Designing a minibinder for a DUF1285 protein

A methionine on a helix, flanked by leucines and a glutamate, marked the binding site on this target, a DUF1285 domain-containing protein from Bdellovibrionota. The starting design was a helical minibinder of 66 residues. All structures and binding outcomes here came from computation, and none was measured.

Target sequence: MADHPDSHPIFVDRETIRLTKEGVFLSDGDEITHGKTVAAFHRFLDRDGEGYFIRIGGDFKRIEVEDTARFVTGIAWKSETEPVELTLASGERENLDPSTIAFRPGRLTCRVGAKREEAKFLRQAYLELLMHALADENGYTLRLGGKTIALGKL

Starting binder sequence: MSAKEIAKEVLSIEDKKERLKEAVKVYKKYKGINASFARKIFKEFLKNLKDPEEMDEILFAIVASN

Folding the sequences together gives this model.
């Protein structure tokens, strides 16, 4: 629906938009799958004191967010001493700040953007980063940009 | 065999404990030969697992085997 001609509304009146735990946008329960639309929704998602919304030009829609509003879809690993570069669901890229990592089995998050928002690593990015973990008698660690982050024991 | 085919064979093992052992064994075998191919196999394992706990068990068993 709302496939972005400037002369047409992006959002249908009364449409409920929900961002799922998996980073999927639903319109009245139906998955929005058009890649440019999805990337734009992630990019123009923002929040104020009333909650989350998407604003694209003159189009504005309050949205429901199940868990996190930001998602890491990919990483670029170079070495234990260089920064990890994140790719976000918006298509934007930034360096991982290792001090913001929170981990429990099945859930890895960090903080991203100027507002330091919680971003959840989606499955592929989760696995790709954690492949670089190290094991010792005290549990698992990651060496990220010269810092050591403890992941705990499983 | 391709990385996808190797992973499919391992994941077809019905017993979880045997599946875990085989996943680690296969990964270590190929890591010693071609680390890039071993990473492909590893990614195929983890793309196709449905159980998040099993996914993490295999992931961290492989990490511990390094």
């Amino acid at each position: 629906m709302a496939d972005h001609p400037d002369s047409h509304p992006i959002f249908v009146d009364r449409e409920t938009i929900r961002l799922t735990k998996e980073g999927v946008f639903l319109s009245d329960g139906d998955e929005i799958t058009h890649g440019k639309t999805v990337a734009a929704f992630h990019r123009f998602l923002d929040r104020d004191g009333e909650g989350y919304f998407i604003r694209i030009g003159g189009d504005f829609k309050r949205i429901e967010v199940e868990d996190t509003a930001r998602f890491v879809t990919g990483i670029a690993w170079k070495s234990e001493t260089e920064p990890v570069e994140l790719t976000l669901a918006s298509g934007e890229r930034e360096n991982l700040d290792p001090s913001t990592i929170a981990f429990r089995p099945g859930r890895l998050t960090c903080r991203v953007g100027a507002k330091r928002e919680e971003a959840k690593f989606l499955r592929q990015a989760y696995l790709e980063l954690l492949m670089h973990a190290l094991a010792d008698e005290n549990g698992y660690t990651l060496r990220l940009g010269g810092k050591t982050i403890a992941l705990g024991k499983l | 065999m391709s990385a996808k085919e190797i992973a499919k064979e391992v994941l077809s093992i019905e017993d979880k404990k045997e599946r875990l052992k085989e996943a680690v064994k296969v990964y270590k075998k190929y890591k010693g030969i071609n680390a890039s191919f071993a990473r492909k196999i590893f990614k195929e394992f983890l793309k196709n697992l449905k159980d998040p706990e099993e996914m993490d068990e295999i992931l961290f068993a492989i990490v511990a085997s390094n």

That methionine was the target's Met131. The binder's third and fourth helices lay against it, and the fourth also reached the target's Phe103 and Tyr140 on neighboring strands. Below, residues numbered up to 66 belong to the binder and those above 100 to the target. Each variant was compared with the parent, meaning the best design so far.

1. The predicted effect of Asp56→Leu on affinity was detrimental. In the parent, Asp56 on the fourth helix hydrogen-bonded to the target's Tyr126 and to the backbone of Gly106. Leucine is similar in size, but its side chain can make neither bond, which may explain why the variant could not be placed reliably on the target.

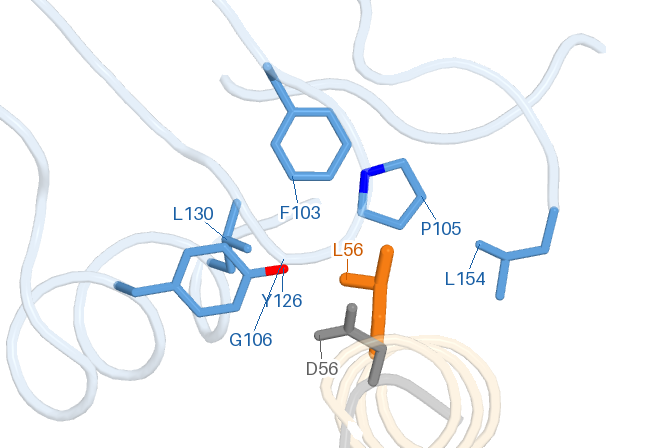
Asp56→Leu near the target's Gly106 and Tyr126, with the old side chain in gray, the new one in orange and target residues in blue. Only one of the repeated predictions is pictured each time, with dashes for its possible hydrogen bonds; the text follows the consensus of the predictions, so the two can differ.

2. With Asp56→Lys, predicted engagement with the target faded sharply. No dependable binding geometry emerged. Lysine is long and positively charged, and it donates hydrogen bonds where aspartate accepts them, so it was probably a poor partner for the Gly106 backbone.

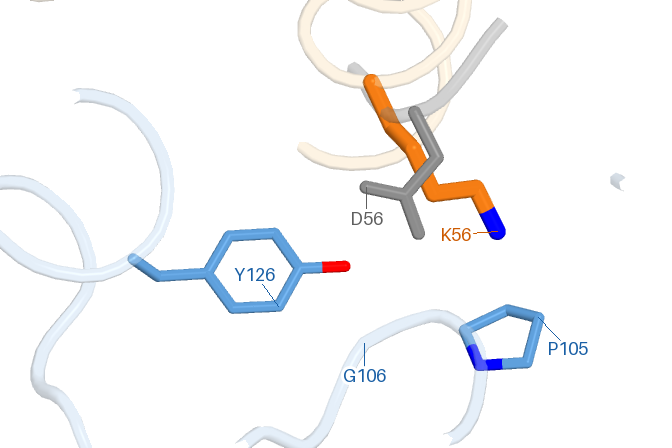
Asp56→Lys with the target's Pro105, Gly106 and Tyr126.

3. The Leu49→Thr/Asp56→Leu variant was predicted to be a weaker binder than the parent. Leu49, in the loop between the third and fourth helices, had hydrogen-bonded to the target's Arg123 through its backbone, something threonine could also do in principle. The complex was uncertain, however, and the result resembled that of Asp56→Leu alone.

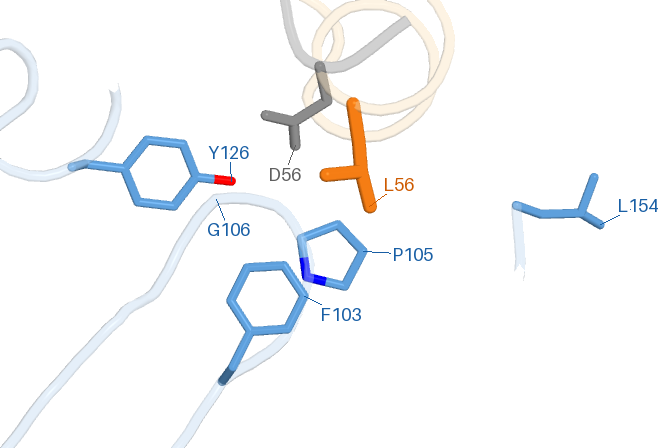
The Asp56→Leu mutation of this variant beside the target's Phe103, Gly106 and Tyr126.

4. Leu59→Ile/Val63→Leu was computed to be highly unfavorable for binding. On the fourth helix, Leu59 had rested against the target's Leu127, Leu130 and Met131, and Val63 against Met131, Ala133, Leu134 and Tyr140. Both mutations kept the hydrophobic character, yet the variant found no convincing position. Shape probably mattered here, though the altered branching at 59 and the extra bulk at 63 could not be judged separately.

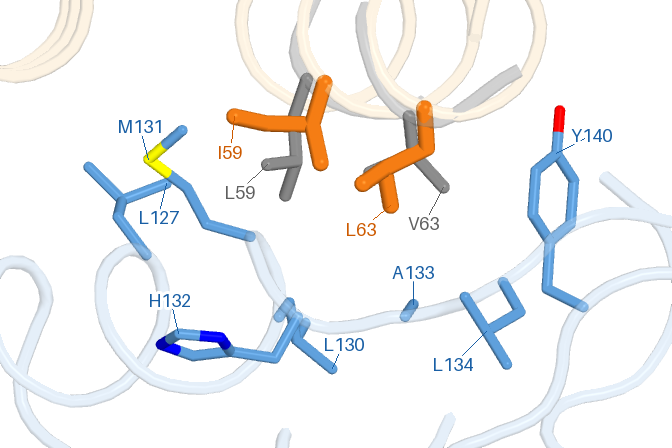
Leu59→Ile/Val63→Leu laid onto the earlier design's pose, near the target's Leu127, Leu130, Met131, Leu134 and Tyr140.

5. Asp56→Glu made predicted binding weaker. Glutamate kept the negative charge and added only one methylene group, but the binder's placement became unreliable. Charge alone seemed insufficient: the bonds to Gly106 and Tyr126 probably needed a carboxylate at aspartate's shorter reach.

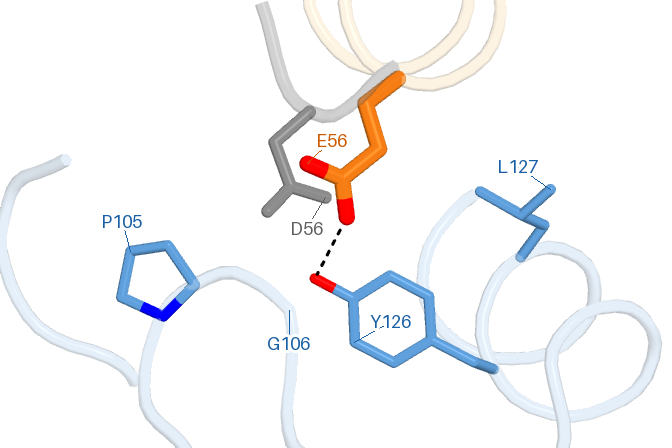
Asp56→Glu with the target's Pro105, Gly106 and Tyr126.

6. The binder bearing Lys43→Arg/Asp56→Leu was expected to engage the target less tightly than the parent. Lys43, on the third helix, had formed a salt bridge with the target's Glu128. Arginine could make the same pairing, but the modelled complex was too uncertain to show it. It offered no evident rescue of Asp56→Leu.

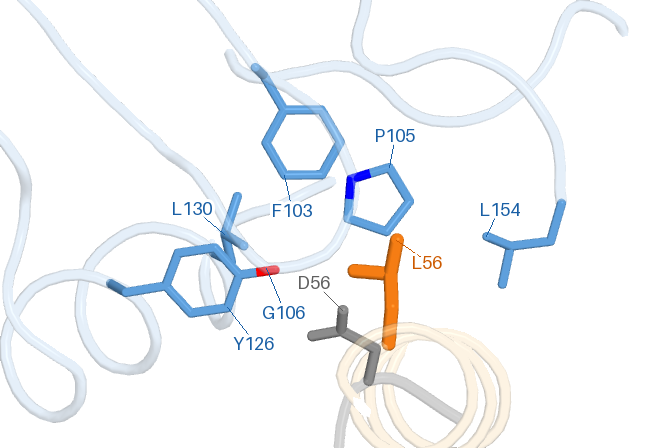
The Asp56→Leu mutation of this variant near the target's Gly106, Tyr126 and Leu130.

7. For Leu49→Arg/Asp56→Lys, the predicted effect on affinity was severely detrimental. The variant put a positive charge at the loop position that had bonded to Arg123, and removed the aspartate that had held Gly106 and Tyr126. No trustworthy complex resulted. Asp56→Lys had been similarly damaging alone, so little could be learned about the arginine.

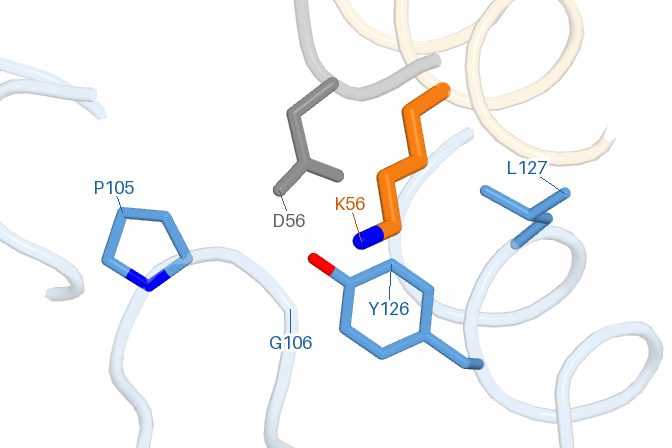
The Asp56→Lys mutation of this variant beside the target's Pro105, Gly106 and Tyr126.

8. With Arg39→Leu, predicted engagement remained about steady. Arg39, on the third helix, had leaned against Met131, and leucine did the same, suggesting that this contact needed only a stretch of hydrocarbon. Elsewhere, Phe42 picked up Leu127 and Leu59 picked up Tyr126, while Val63 lost Leu134. The starting design remained the parent.

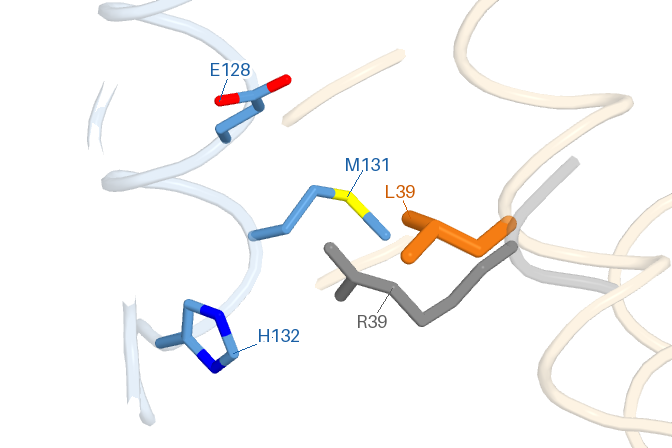
Arg39→Leu with the target's Glu128, Met131 and His132.

9. The Asp56→Gln variant came out as a weaker predicted binder than the parent. Glutamine can form hydrogen bonds, but it is neutral and longer than aspartate, and the binder settled into no reliable arrangement. As with glutamate, being polar was apparently not enough to replace the bonds to Gly106 and Tyr126.

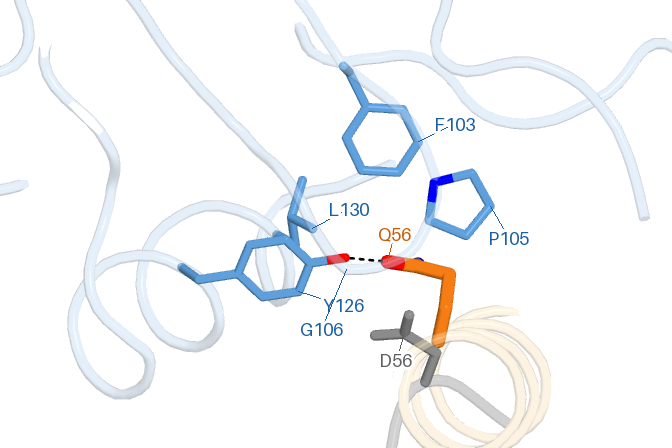
Asp56→Gln near the target's Phe103, Gly106 and Tyr126.

10. Ala64→Leu was predicted to be strongly unfavorable for binding. Ala64, near the end of the fourth helix, had only grazed the target's Ala135 and Tyr140. With leucine, the docking became doubtful. Such light contact can look like room to grow, but there may have been space for little more than a methyl group.

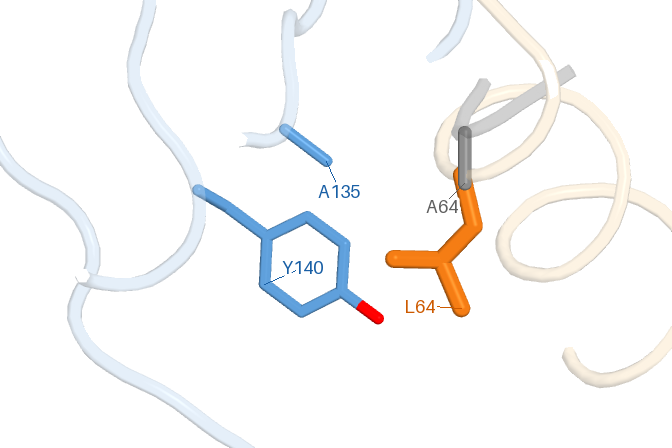
Ala64→Leu with the target's Ala135 and Tyr140.

11. Lys47→Gly made predicted binding stronger. Lys47, late in the third helix, had made no consistent contact with the target, whereas glycine hydrogen-bonded to Arg123 through its backbone. Leu59 also gained Tyr126 and Ala64 settled against Tyr140, though Val63 lost Met131. Glycine's flexibility may have let the backbone turn toward Arg123, and removing a nearby positive charge may have helped. This variant became the parent.

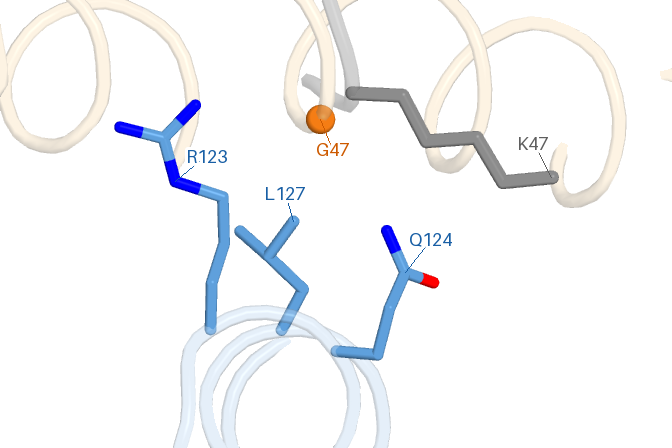
Lys47→Gly with the target's Arg123, Gln124 and Leu127.

12. The binder bearing Phe60→Ile was predicted to engage the target far less tightly than the parent. Phe60, on the fourth helix, had nestled among the target's Phe103, Leu130, Tyr140 and Leu154, with a backbone hydrogen bond to Tyr140. Isoleucine merely brushed Leu154. The binder shifted, making new contacts near Arg123 but losing those from Arg39 to Met131 and Lys43 to Glu128. The smaller, branched side chain apparently could not fill the ring's place.

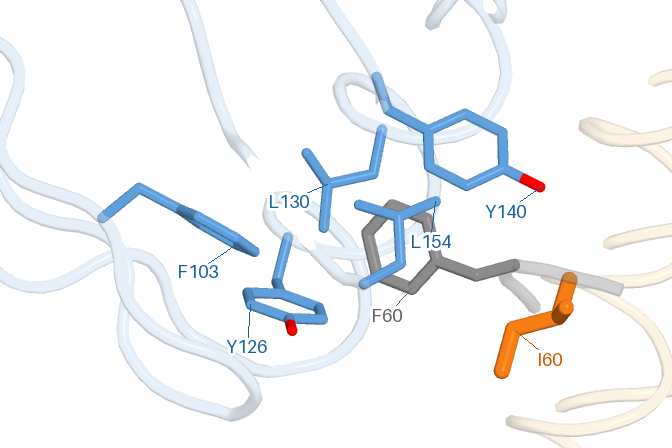
Phe60→Ile among the target's Phe103, Leu130, Tyr140 and Leu154.

13. The expected effect of Phe42→Tyr/Asn48→Gln on affinity was detrimental. On the third helix, tyrosine kept Phe42's contact with Met131, while glutamine lost Asn48's faint touch on Arg123. Arg39 left Met131 and took over the Glu128 salt bridge from Lys43, and Ile62 and Val63 met Met131. These exchanges did not clearly explain the decline, and neither mutation was tested alone.

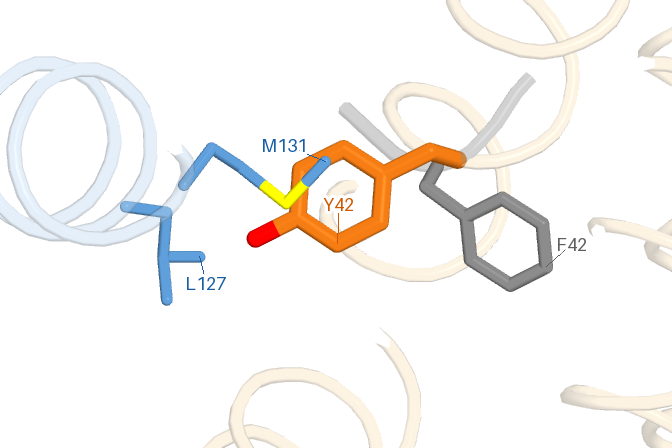
The Phe42→Tyr mutation of this variant beside the target's Leu127 and Met131.

14. With Phe60→Met, predicted engagement fell away steeply. Methionine is hydrophobic and flexible, but the variant had no well-defined position on the target. Together with the isoleucine result, this suggested that the pocket between Phe103, Tyr140 and Leu154 needed a broad, flat aromatic ring.

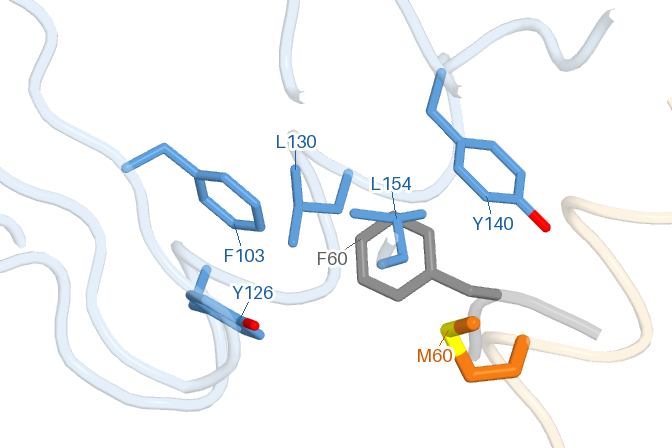
Phe60→Met among the target's Phe103, Leu130, Tyr140 and Leu154.

15. The Phe42→Met variant was predicted to be a much stronger binder than the parent. Methionine touched Met131 just as phenylalanine had. Around it, Arg39 gained the target's His132 and Lys43 gained Met131, while Leu46 lost a backbone hydrogen bond to Arg123. A slimmer, more pliable side chain may have let the third helix sit better around Met131, although the contacts only partly explained so large a gain. The mutation was carried forward alongside Gly47.

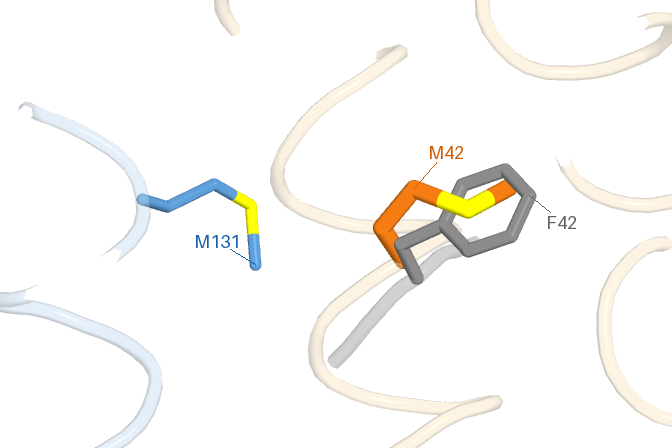
Phe42→Met with the target's Met131.

16. Met55→Gln/Asp56→Trp was computed to be very unfavorable for binding. Met55, on the fourth helix, had lain against Arg123, Tyr126 and Leu127, and glutamine traded that packing for a hydrogen bond to Tyr126. Tryptophan touched Phe103, Gly106, Tyr126 and Leu130 but made neither of aspartate's hydrogen bonds. Asn66 gained a bond to the Ala133 backbone, and Lys43 lost Met131. The new contacts apparently could not repay the losses, which could not be pinned on either mutation alone.

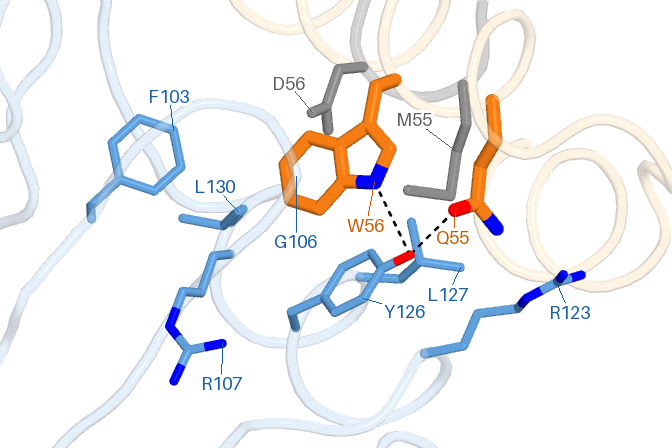
Met55→Gln/Asp56→Trp near the target's Phe103, Gly106, Arg123, Tyr126 and Leu127.

17. Leu59→Lys made predicted binding much weaker. Leu59 had sat in the middle of the interface against Tyr126, Leu127, Leu130 and Met131, and the lysine variant yielded no credible complex. Burying a charge among these largely nonpolar side chains would be costly, which was the likely reason.

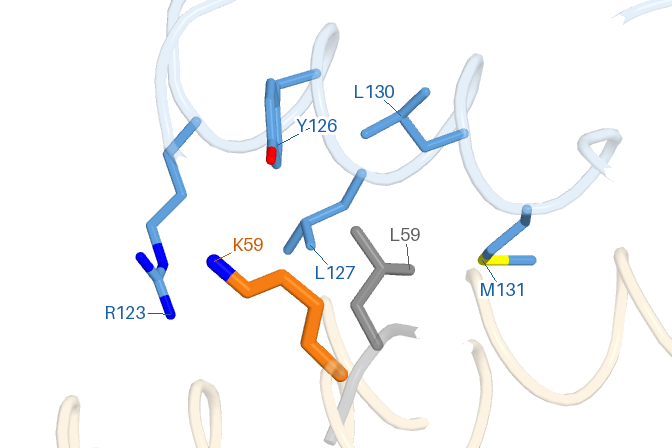
Leu59→Lys among the target's Tyr126, Leu127, Leu130 and Met131.

18. The binder bearing Lys17→Glu/Lys43→Leu was predicted to engage the target more tightly than the parent. Position 17, on the second helix, made no lasting target contact before or after. At 43, leucine gave up the Glu128 salt bridge and a backbone hydrogen bond to Gln124, kept touching Glu128 and Met131, and added Leu127. Nonpolar packing may have been worth more than the salt bridge, but the charge reversal at 17 could also have contributed. Both mutations passed into the new parent.

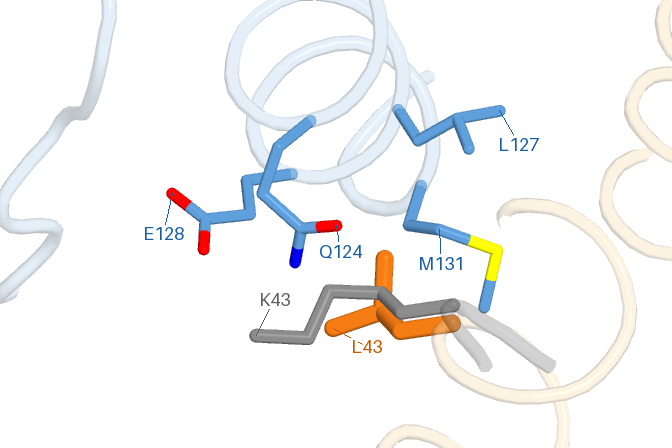
The Lys43→Leu mutation of this variant beside the target's Gln124, Leu127, Glu128 and Met131.

19. For Pro52→Glu, essentially no effect on affinity was expected. Pro52, at the start of the fourth helix, had only skimmed Arg123. Glutamate did likewise and formed no salt bridge, despite the opposite charges. Leu59 picked up contact with Tyr126, but the parent was retained.

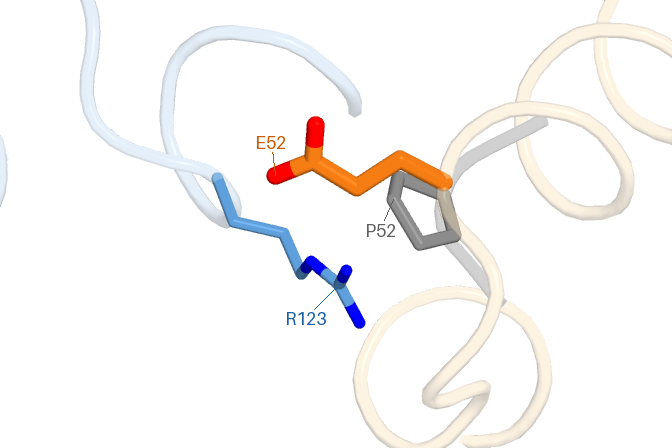
Pro52→Glu with the target's Arg123.

The best design overall was variant 18, carrying Lys17→Glu/Phe42→Met/Lys43→Leu/Lys47→Gly. It was predicted to bind far better than the starting design, and its interface was modelled with confidence.

Final binder sequence: MSAKEIAKEVLSIEDKEERLKEAVKVYKKYKGINASFARKIMLEFLGNLKDPEEMDEILFAIVASN

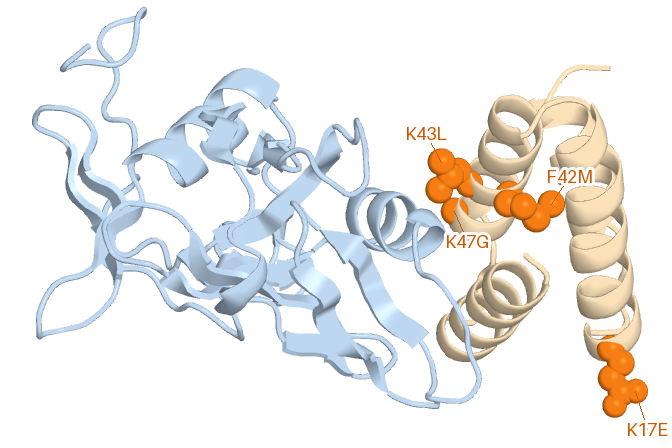
The final complex, with the target in pale blue, the binder in pale orange and the side chains that differ from the start as orange spheres.

For this target, the predictions favored a closely fitted, mostly nonpolar surface with a few precise hydrogen bonds. On the binder's fourth helix, they favored a short carboxylate at 56 for the target's Gly106 and Tyr126, leucine at 59 against Leu127, Leu130 and Met131, and phenylalanine at 60 among Phe103, Tyr140 and Leu154. Met55 lay along Arg123, Tyr126 and Leu127, while the small Val63 and Ala64 fitted beside Tyr140.

On the third helix, the predictions favored a flexible methionine at 42 against Met131, and glycine at 47, whose backbone joined that of Leu49 in bonding to Arg123. Leucine at 43, introduced together with Glu17, joined Leu46 against Leu127, and a salt bridge to Glu128 appeared dispensable. Positions 39 and 52 each tolerated the one replacement tried. The changes to avoid, by these predictions, were replacing Asp56 even with glutamate, removing the ring at 60, burying a charge at 59, enlarging Ala64, and reshaping 59 and 63 together.